# Mutational analysis of a minibinder against a barstar family protein

The target is a barstar family protein from Rhodocyclales.

Target sequence: MADPILERTELAGPYWLPPARRTALLDTLGSPPLVEVREIAPEHAETGADWLAELGRKLAFPTSFGANFDALFDALCDRELLPQETLVLCLGRLDPLGEEGLDTLIAVLQAAADEWREENRRLWALFDVAQLDLDPLPDSRAARN

Starting binder sequence: MSREERRERNREYIRLLIRILKEFGDNVEELVKYHPIFREDPRAYRTYMNVLSRRRKRRARKQ

Predicted starting complex, target first:
Amino acid sequence: MADPILERTELAGPYWLPPARRTALLDTLGSPPLVEVREIAPEHAETGADWLAELGRKLAFPTSFGANFDALFDALCDRELLPQETLVLCLGRLDPLGEEGLDTLIAVLQAAADEWREENRRLWALFDVAQLDLDPLPDSRAARN
Amino acid sequence: MSREERRERNREYIRLLIRILKEFGDNVEELVKYHPIFREDPRAYRTYMNVLSRRRKRRARKQ
């Protein structure tokens, strides 16, 4: 059974995914209702642009996609490129982005998730690094506002 | 407001945020006083302050 937190439109956005939670989450994603997941963790990216180019490849953005954050925001919010009602991005191997690039990526993903929410859609961006000071993905059993 | 108009406004907001994060770093008080988008858009201010808060927490832990 898919994790019910993923249906919570009001909560969708960027989070840290603790390793223990990753295993449980991935076990539920194979069960109906199916939720699309994309993993972006390039092994060979040397720059932030390389990292963003791999994200574009994994999400099947057109070859005209510029590997920069302005182009990323446009592409993330283009329903013709990403038609899903719920999409989960699992993000790793983040070092090529640097600290400033990571901060920008988080801000762009939050803004995209806000745009998705206006259309009753859920964009979840789950980071594999605790040191970003993102909240952990909420547990549906935990008290939340 | 139409979906296209909302997307264009958000695109302008994102371009500005990216430039501000890159060029001004942690000098938020001066930027907020003098850049009108932050006075008129609470979302822009909140997002920038969240980024700044995360940067400061990370730097404090590394020291």
């Amino acid at each position: 059974m898919a994790d019910p937190i993923l249906e919570r439109t009001e909560l969708a956005g960027p989070y840290w995914l603790p390793p223990a939670r990753r295993t449980a989450l991935l076990d539920t994603l194979g069960s109906p209702p199916l939720v699309e997941v994309r993993e972006i963790a390039p092994e060979h990216a040397e720059t932030g642009a390389d990292w963003l180019a791999e994200l574009g490849r994994k999400l099947a953005f057109p070859t005209s996609f510029g590997a920069n954050f302005d182009a990323l925001f446009d592409a993330l919010c283009d329903r013709e490129l990403l038609p899903q009602e719920t999409l989960v991005l699992c993000l790793g191997r983040l070092d090529p982005l640097g600290e400033e690039g990571l901060d920008t990526l988080i801000a762009v993903l939050q803004a995209a998730a806000d745009e998705w929410r206006e259309e009753n859609r859920r964009l979840w961006a789950l980071f594999d690094v605790a040191q970003l000071d993102l909240d952990p993905l909420p547990d549906s059993r935990a008290a939340r506002n | 407001m139409s979906r296209e108009e909302r997307r264009e406004r958000n695109r302008e907001y994102i371009r500005l945020l990216i430039r501000i994060l890159k060029e001004f770093g942690d000098n938020v008080e001066e930027l907020v006083k003098y850049h009108p988008i932050f006075r008129e858009d609470p979302r822009a201010y909140r997002t920038y302050m969240n980024v700044l808060s995360r940067r400061r927490k990370r730097r404090a832990r590394k020291q």

All structures and binding effects described here are computed, not measured experimentally.

## Variant 1

The binder carries asparagine 10 to phenylalanine and arginine 54 to lysine. Originally, Asn10 rests against target Phe73 and hydrogen-bonds to Glu115, while Arg54 contacts target Asp133.

The variant is predicted to bind more weakly than the starting design, which remains the running best. Its placement on the target is uncertain, so contacts cannot explain the loss.

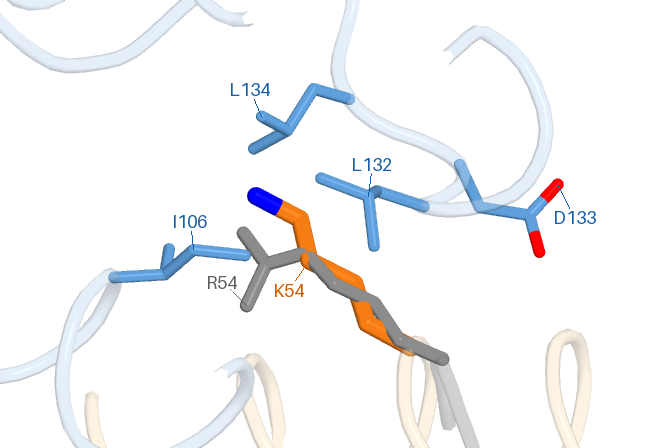
Arginine 54 (gray) to lysine (orange), overlaid on the earlier pose, with target Ile106, Leu132 and Asp133 in blue. In every panel, a dashed line is a polar contact in that particular model; the text follows the consensus of the predictions, so the two can differ.

## Variant 2

The binder mutations are aspartate 41 to asparagine, threonine 47 to valine and lysine 62 to arginine. Loop residue Asp41 has no stable target contact. In helix 3, Thr47 grazes target Ala107 and Lys62 grazes target Glu99.

The combination is expected to enhance affinity greatly and becomes the running best. Val47 sits against target Ala107 and Ala111, whereas Asn41 and Arg62 make no lasting contact. The binder shifts, and its Arg7 gains salt bridges to target Glu115 and Glu119. Replacing a hydroxyl with a methyl plausibly suits the nonpolar alanine patch, although no mutation is tested alone.

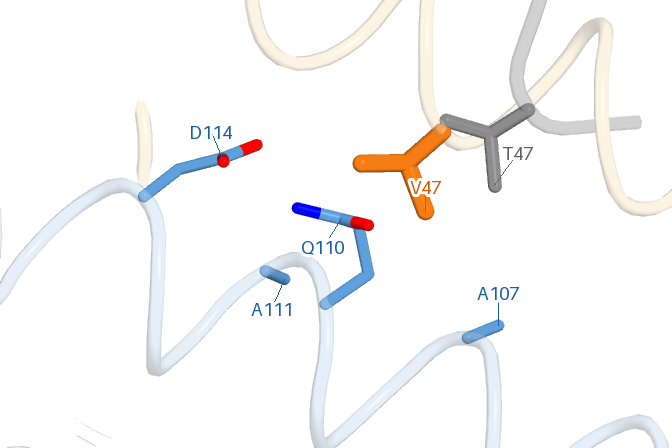
Threonine 47 to valine, with target Ala107, Gln110, Ala111 and Asp114.

## Variant 3

Binder helix 3 receives valine 51 to alanine and arginine 58 to leucine. Val51 lies against target Ala107, and Arg58 forms salt bridges with target Glu99 and Asp103.

The pair is predicted to be strongly deleterious and is discarded. No reliable pose emerges. The shorter alanine may leave a packing gap, but its effect cannot be separated from that of Leu58.

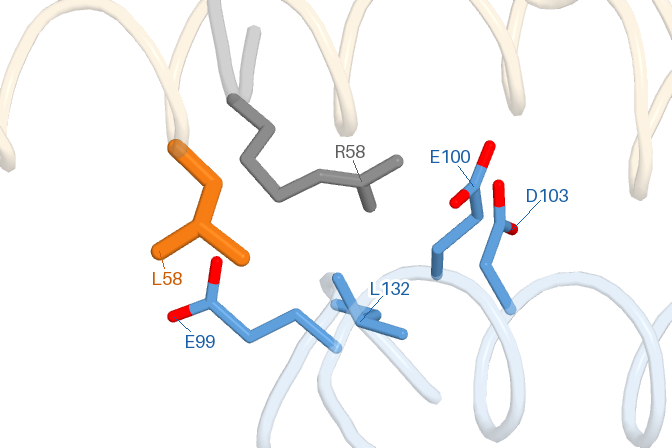
Arginine 58 to leucine, overlaid on the earlier pose, with target Glu99, Asp103 and Leu132.

## Variant 4

This binder combines arginine 15 to tyrosine, leucine 21 to valine and arginine 58 to asparagine. In helix 1, Arg15 pairs with target Asp74 and Leu21 lightly contacts target Thr104. Arg58 bridges target Glu99 and Asp103.

Binding is predicted to be much weaker, leaving the running best unchanged. The variant cannot be placed with confidence. Removing two positive charges may lessen attraction to this acidic surface.

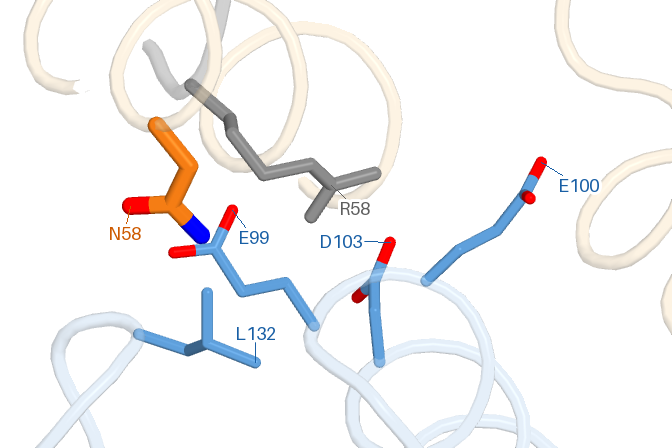
Arginine 58 to asparagine, overlaid on the earlier pose, with target Glu99, Glu100 and Asp103.

## Variant 5

The mutations are valine 51 to glutamate and arginine 58 to leucine. Binder Val51 contacts target Ala107, while Arg58 pairs with target Glu99 and Asp103.

Together they are predicted to destabilize the complex severely, and neither is kept. The new contacts are uncertain, but a carboxylate probably fits poorly against an alanine on an already negative surface.

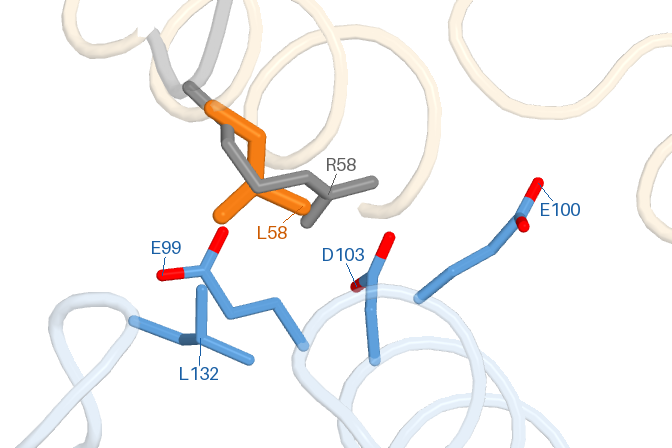
Arginine 58 to leucine, overlaid on the earlier pose, near target Glu99, Glu100 and Asp103.

## Variant 6

The binder carries leucine 21 to asparagine and arginine 46 to tyrosine. Leu21 brushes target Thr104. Arg46, in helix 3, forms a salt bridge with target Asp114 but also lies near the target's like-charged Arg117.

These mutations are expected to reduce affinity sharply and are dropped. No dependable pose is available, though both the removed charge and the polar replacement for leucine could contribute.

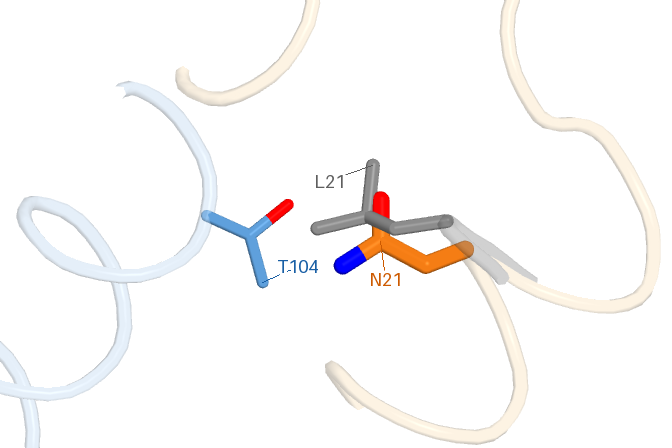
Leucine 21 to asparagine, overlaid on the earlier pose, with target Thr104.

## Variant 7

Binder helix 3 receives valine 47 to threonine, serine 53 to glutamate and arginine 59 to lysine. Only Val47 consistently touches the target, at Ala107 and Ala111.

The variant is predicted to bind far more weakly, so the running best stands. The binder moves, and Thr47 leaves the alanines to hydrogen-bond with target Gln110. This reversal supports a preference for valine at position 47, although the added negative charge of Glu53 may also matter.

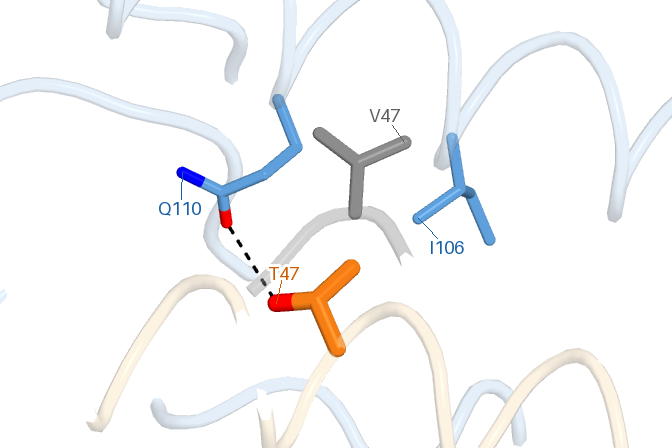
Valine 47 to threonine, with the earlier binder overlaid on the new pose near target Ile106 and Gln110.

## Variant 8

The mutations are leucine 21 to tyrosine and arginine 54 to methionine. Binder Leu21 just reaches target Thr104. Arg54 lies against target Ile106 and holds Asp103 through a salt bridge and a hydrogen bond to its backbone.

The predicted effect is strongly deleterious, and the pair is set aside. The binding geometry is unresolved. Methionine cannot reproduce arginine's polar interactions, a plausible cost, and tyrosine may be too bulky at position 21.

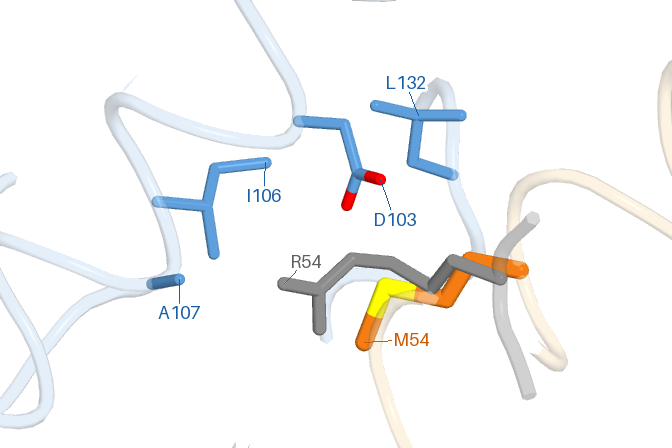
Arginine 54 to methionine, overlaid on the earlier pose, with target Asp103, Ile106 and Leu132.

## Variant 9

Binder helix 3 carries tyrosine 45 to glycine, arginine 46 to lysine and arginine 58 to isoleucine. Tyr45 has no persistent target contact, Arg46 pairs with target Asp114, and Arg58 with target Glu99 and Asp103.

The set is predicted to destabilize the complex greatly and is not retained. In an altered pose, Lys46 pairs with target Asp135, and Ile58 rests on target Glu99 and Glu100. Glycine may weaken the helix, and losing the Asp114 bridge may add to the cost.

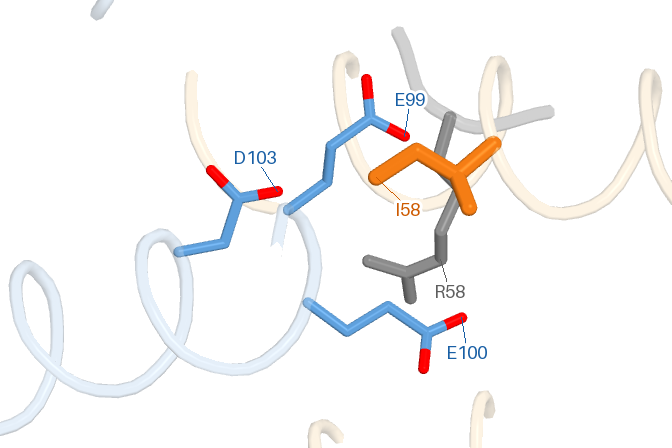
Arginine 58 to isoleucine, with the earlier binder overlaid on the new pose near target Glu99, Glu100 and Asp103.

## Variant 10

This binder combines aspartate 26 to asparagine, arginine 43 to tyrosine and arginine 54 to lysine. Loop residue Asp26 makes a backbone hydrogen bond to target Glu100 despite their like charges. In helix 3, Arg43 pairs with target Glu118 and Arg54 with target Asp103.

A large reduction in affinity is expected, and the running best is unchanged. No trustworthy pose results. Lys54 also appears in variant 1, suggesting that charge alone may not suffice there, though other mutations accompany it both times.

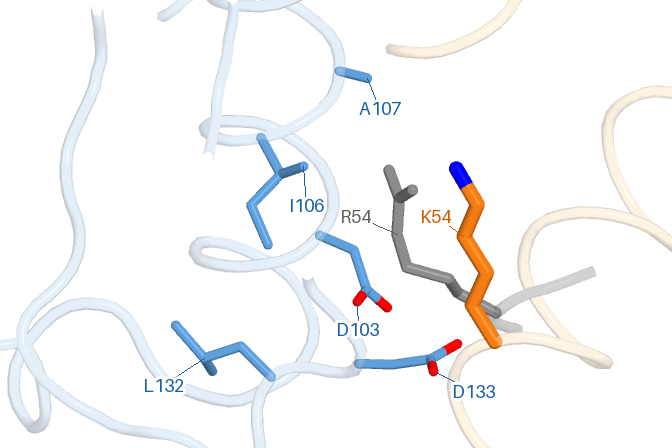
Arginine 54 to lysine, with target Asp103, Ile106, Leu132 and Asp133.

## Variant 11

The binder mutations are aspartate 26 to histidine, valine 47 to methionine and lysine 57 to tyrosine. The Asp26 backbone bonds to target Glu100, Val47 covers target Ala107 and Ala111, and Lys57 in helix 3 pairs with target Asp133.

The variant is predicted to bind much more weakly and is discarded. His26 loses contact, Met47 retains only target Ala107, and Tyr57 merely grazes target Gln131. Binder Arg54 also loses its bridge to target Asp103. Poorer packing and lost charge pairing probably both contribute.

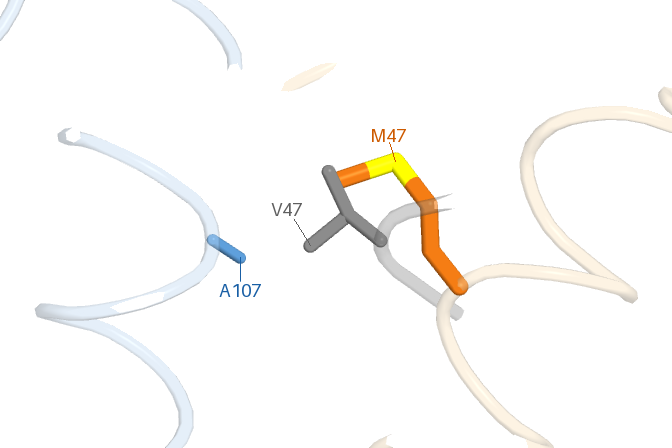
Valine 47 to methionine, with the earlier binder overlaid on the new pose near target Ala107.

## Variant 12

The binder carries arginine 11 to tryptophan and lysine 57 to glutamate. Arg11, in helix 1, touches target Phe73, pairs with Glu115 and hydrogen-bonds to the Cys77 backbone. Lys57 pairs with target Asp133.

The mutations are predicted to be highly deleterious, and neither is kept. The pose changes, with Trp11 still contacting the same target residues but Glu57 disengaged. Charge reversal near target Asp133 is a likely cause, although tryptophan's bulk may contribute.

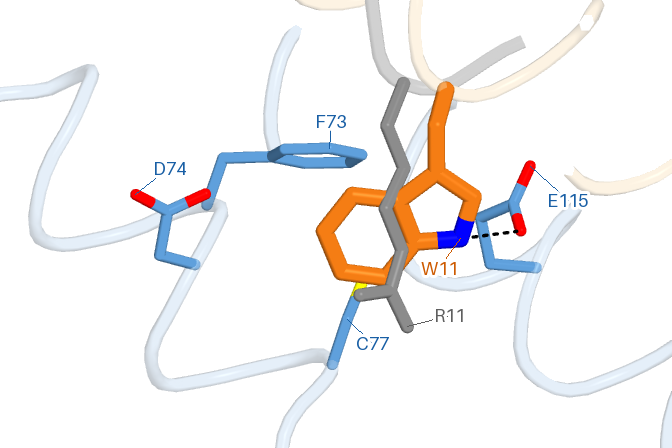
Arginine 11 to tryptophan, with target Phe73, Asp74, Cys77 and Glu115.

## Variant 13

The mutations are arginine 11 to lysine and arginine 58 to isoleucine. Binder Arg11 engages target Phe73, Cys77 and Glu115, while Arg58 bridges target Glu99 and Asp103.

This variant is predicted to bind more tightly and becomes the running best. Lys11 lies against target Phe73 and Glu115 without a salt bridge, and Ile58 against target Glu99 and Leu132. Binder Arg3 gains a bridge to target Glu118, while Val47 loses target Ala111. Nonpolar contact with Leu132 may help, but Ile58 also occurs in variant 9 and cannot take sole credit. The Arg58 salt bridges appear dispensable, so their removal alone is unlikely to explain the earlier losses.

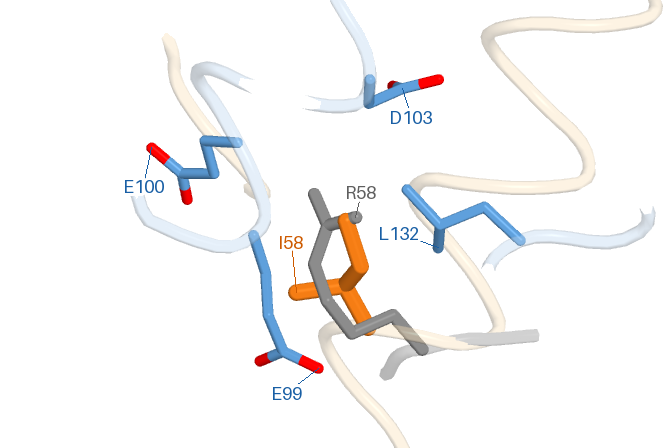
Arginine 58 to isoleucine, with target Glu99, Glu100, Asp103 and Leu132.

## Variant 14

This binder combines arginine 7 to lysine, phenylalanine 24 to alanine and valine 51 to alanine. In helix 1, Arg7 bridges target Glu115 and Glu119, and Phe24 has no stable target contact. Val51 now only skims target Asp103 and Ala107.

The set is expected to reduce affinity greatly and is dropped. Without a reliable pose the cause is unclear. Lysine may bridge two glutamates less readily, and the alanines may loosen the binder's own packing.

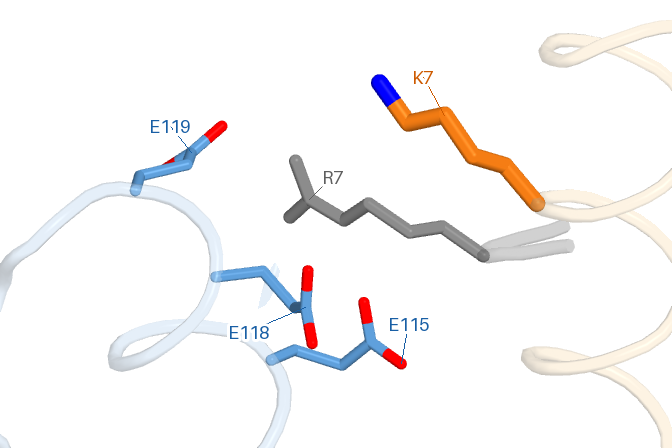
Arginine 7 to lysine, overlaid on the earlier pose, with target Glu115, Glu118 and Glu119.

## Variant 15

The binder mutations are arginine 3 to lysine, arginine 19 to methionine and arginine 62 to lysine. In helix 1, Arg3 binds the side chain and backbone of target Glu118, while Arg19 makes no lasting contact. Arg62 now bridges target Glu99 and Glu100.

The complex is predicted to be strongly destabilized, so the running best stands. The binder repositions, Lys3 scarcely reaches target Glu118, Met19 stays unengaged, and Lys62 pairs only with target Glu100. Weaker anchoring by position 62 and reduced positive charge are possible causes.

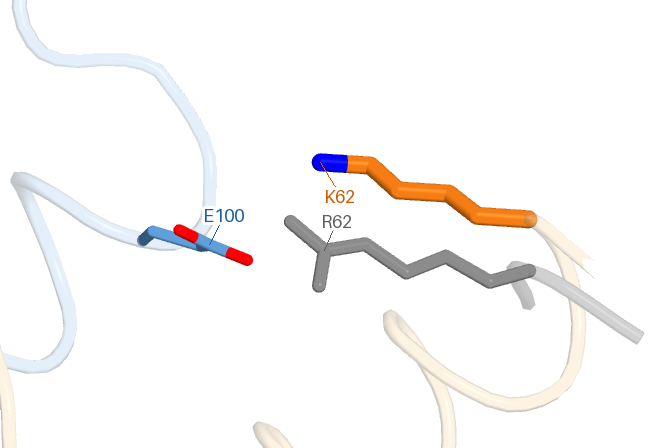
Arginine 62 to lysine, with the earlier binder overlaid on the new pose near target Glu100.

## Variant 16

The binder carries arginine 3 to glutamate, lysine 11 to arginine and histidine 35 to lysine. Arg3 pairs with target Glu118, Lys11 contacts target Phe73 and Glu115, and His35 in helix 2 has no consistent target contact.

The combination is predicted to be roughly neutral and is not carried forward. Glu3 places a like charge near target Glu118, while Arg11 regains its bridge to target Glu115 and binder Arg7 loses its own. The mutations may offset one another, and Arg3 appears nonessential.

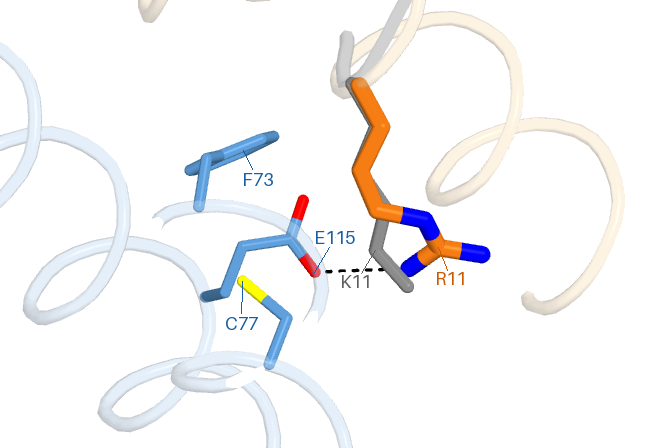
Lysine 11 to arginine, with target Phe73, Cys77 and Glu115.

## Final design and target preferences

Variant 13 is the best design overall and is predicted to bind far more tightly than the start. It carries arginine 11 to lysine, aspartate 41 to asparagine, threonine 47 to valine, arginine 58 to isoleucine and lysine 62 to arginine.

Final binder sequence: MSREERRERNKEYIRLLIRILKEFGDNVEELVKYHPIFRENPRAYRVYMNVLSRRRKIRARRQ

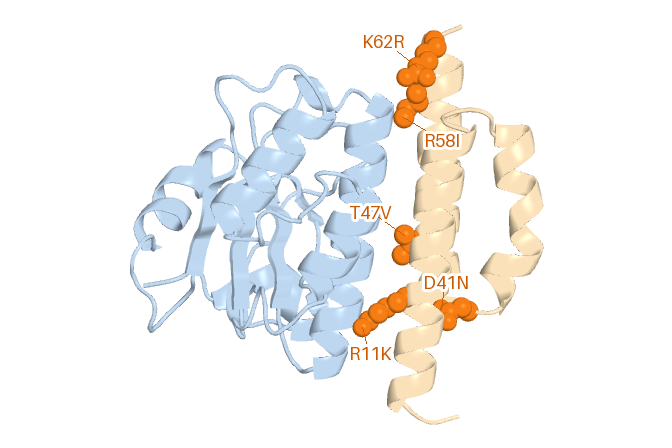
The final complex, with the target pale blue, the binder pale orange and side chains that differ from the start as orange spheres.

The predictions favor a binder whose helices 1 and 3 present a nonpolar center flanked by positive charges. Because mutations always occur in groups, individual preferences are inferences. In the center, binder Ile14 and Ile18, neither of them varied, cover target Phe69, Phe73, Val108 and Ala111. Aliphatic side chains are also favored at binder Leu21 against target Thr104, at Val47 and Val51 near target Ala107, and possibly at Ile58 beside target Leu132.

Around this center, binder Arg7 and Arg43 engage the target's Glu115, Glu118 and Glu119 cluster, and Arg15 pairs with target Asp74. Binder Arg54 and Arg55 hold target Asp103, Lys57 meets target Asp133, and Arg61 and Arg62 reach the target's Glu99 and Glu100 patch. Arginine appears preferable to lysine at binder positions 7, 54 and 62, whereas position 11 accepts either.

The predictions disfavor threonine or methionine at binder position 47, alanine at 51, acidic residues at 51 or 57, replacement of Leu21, and glycine within helix 3.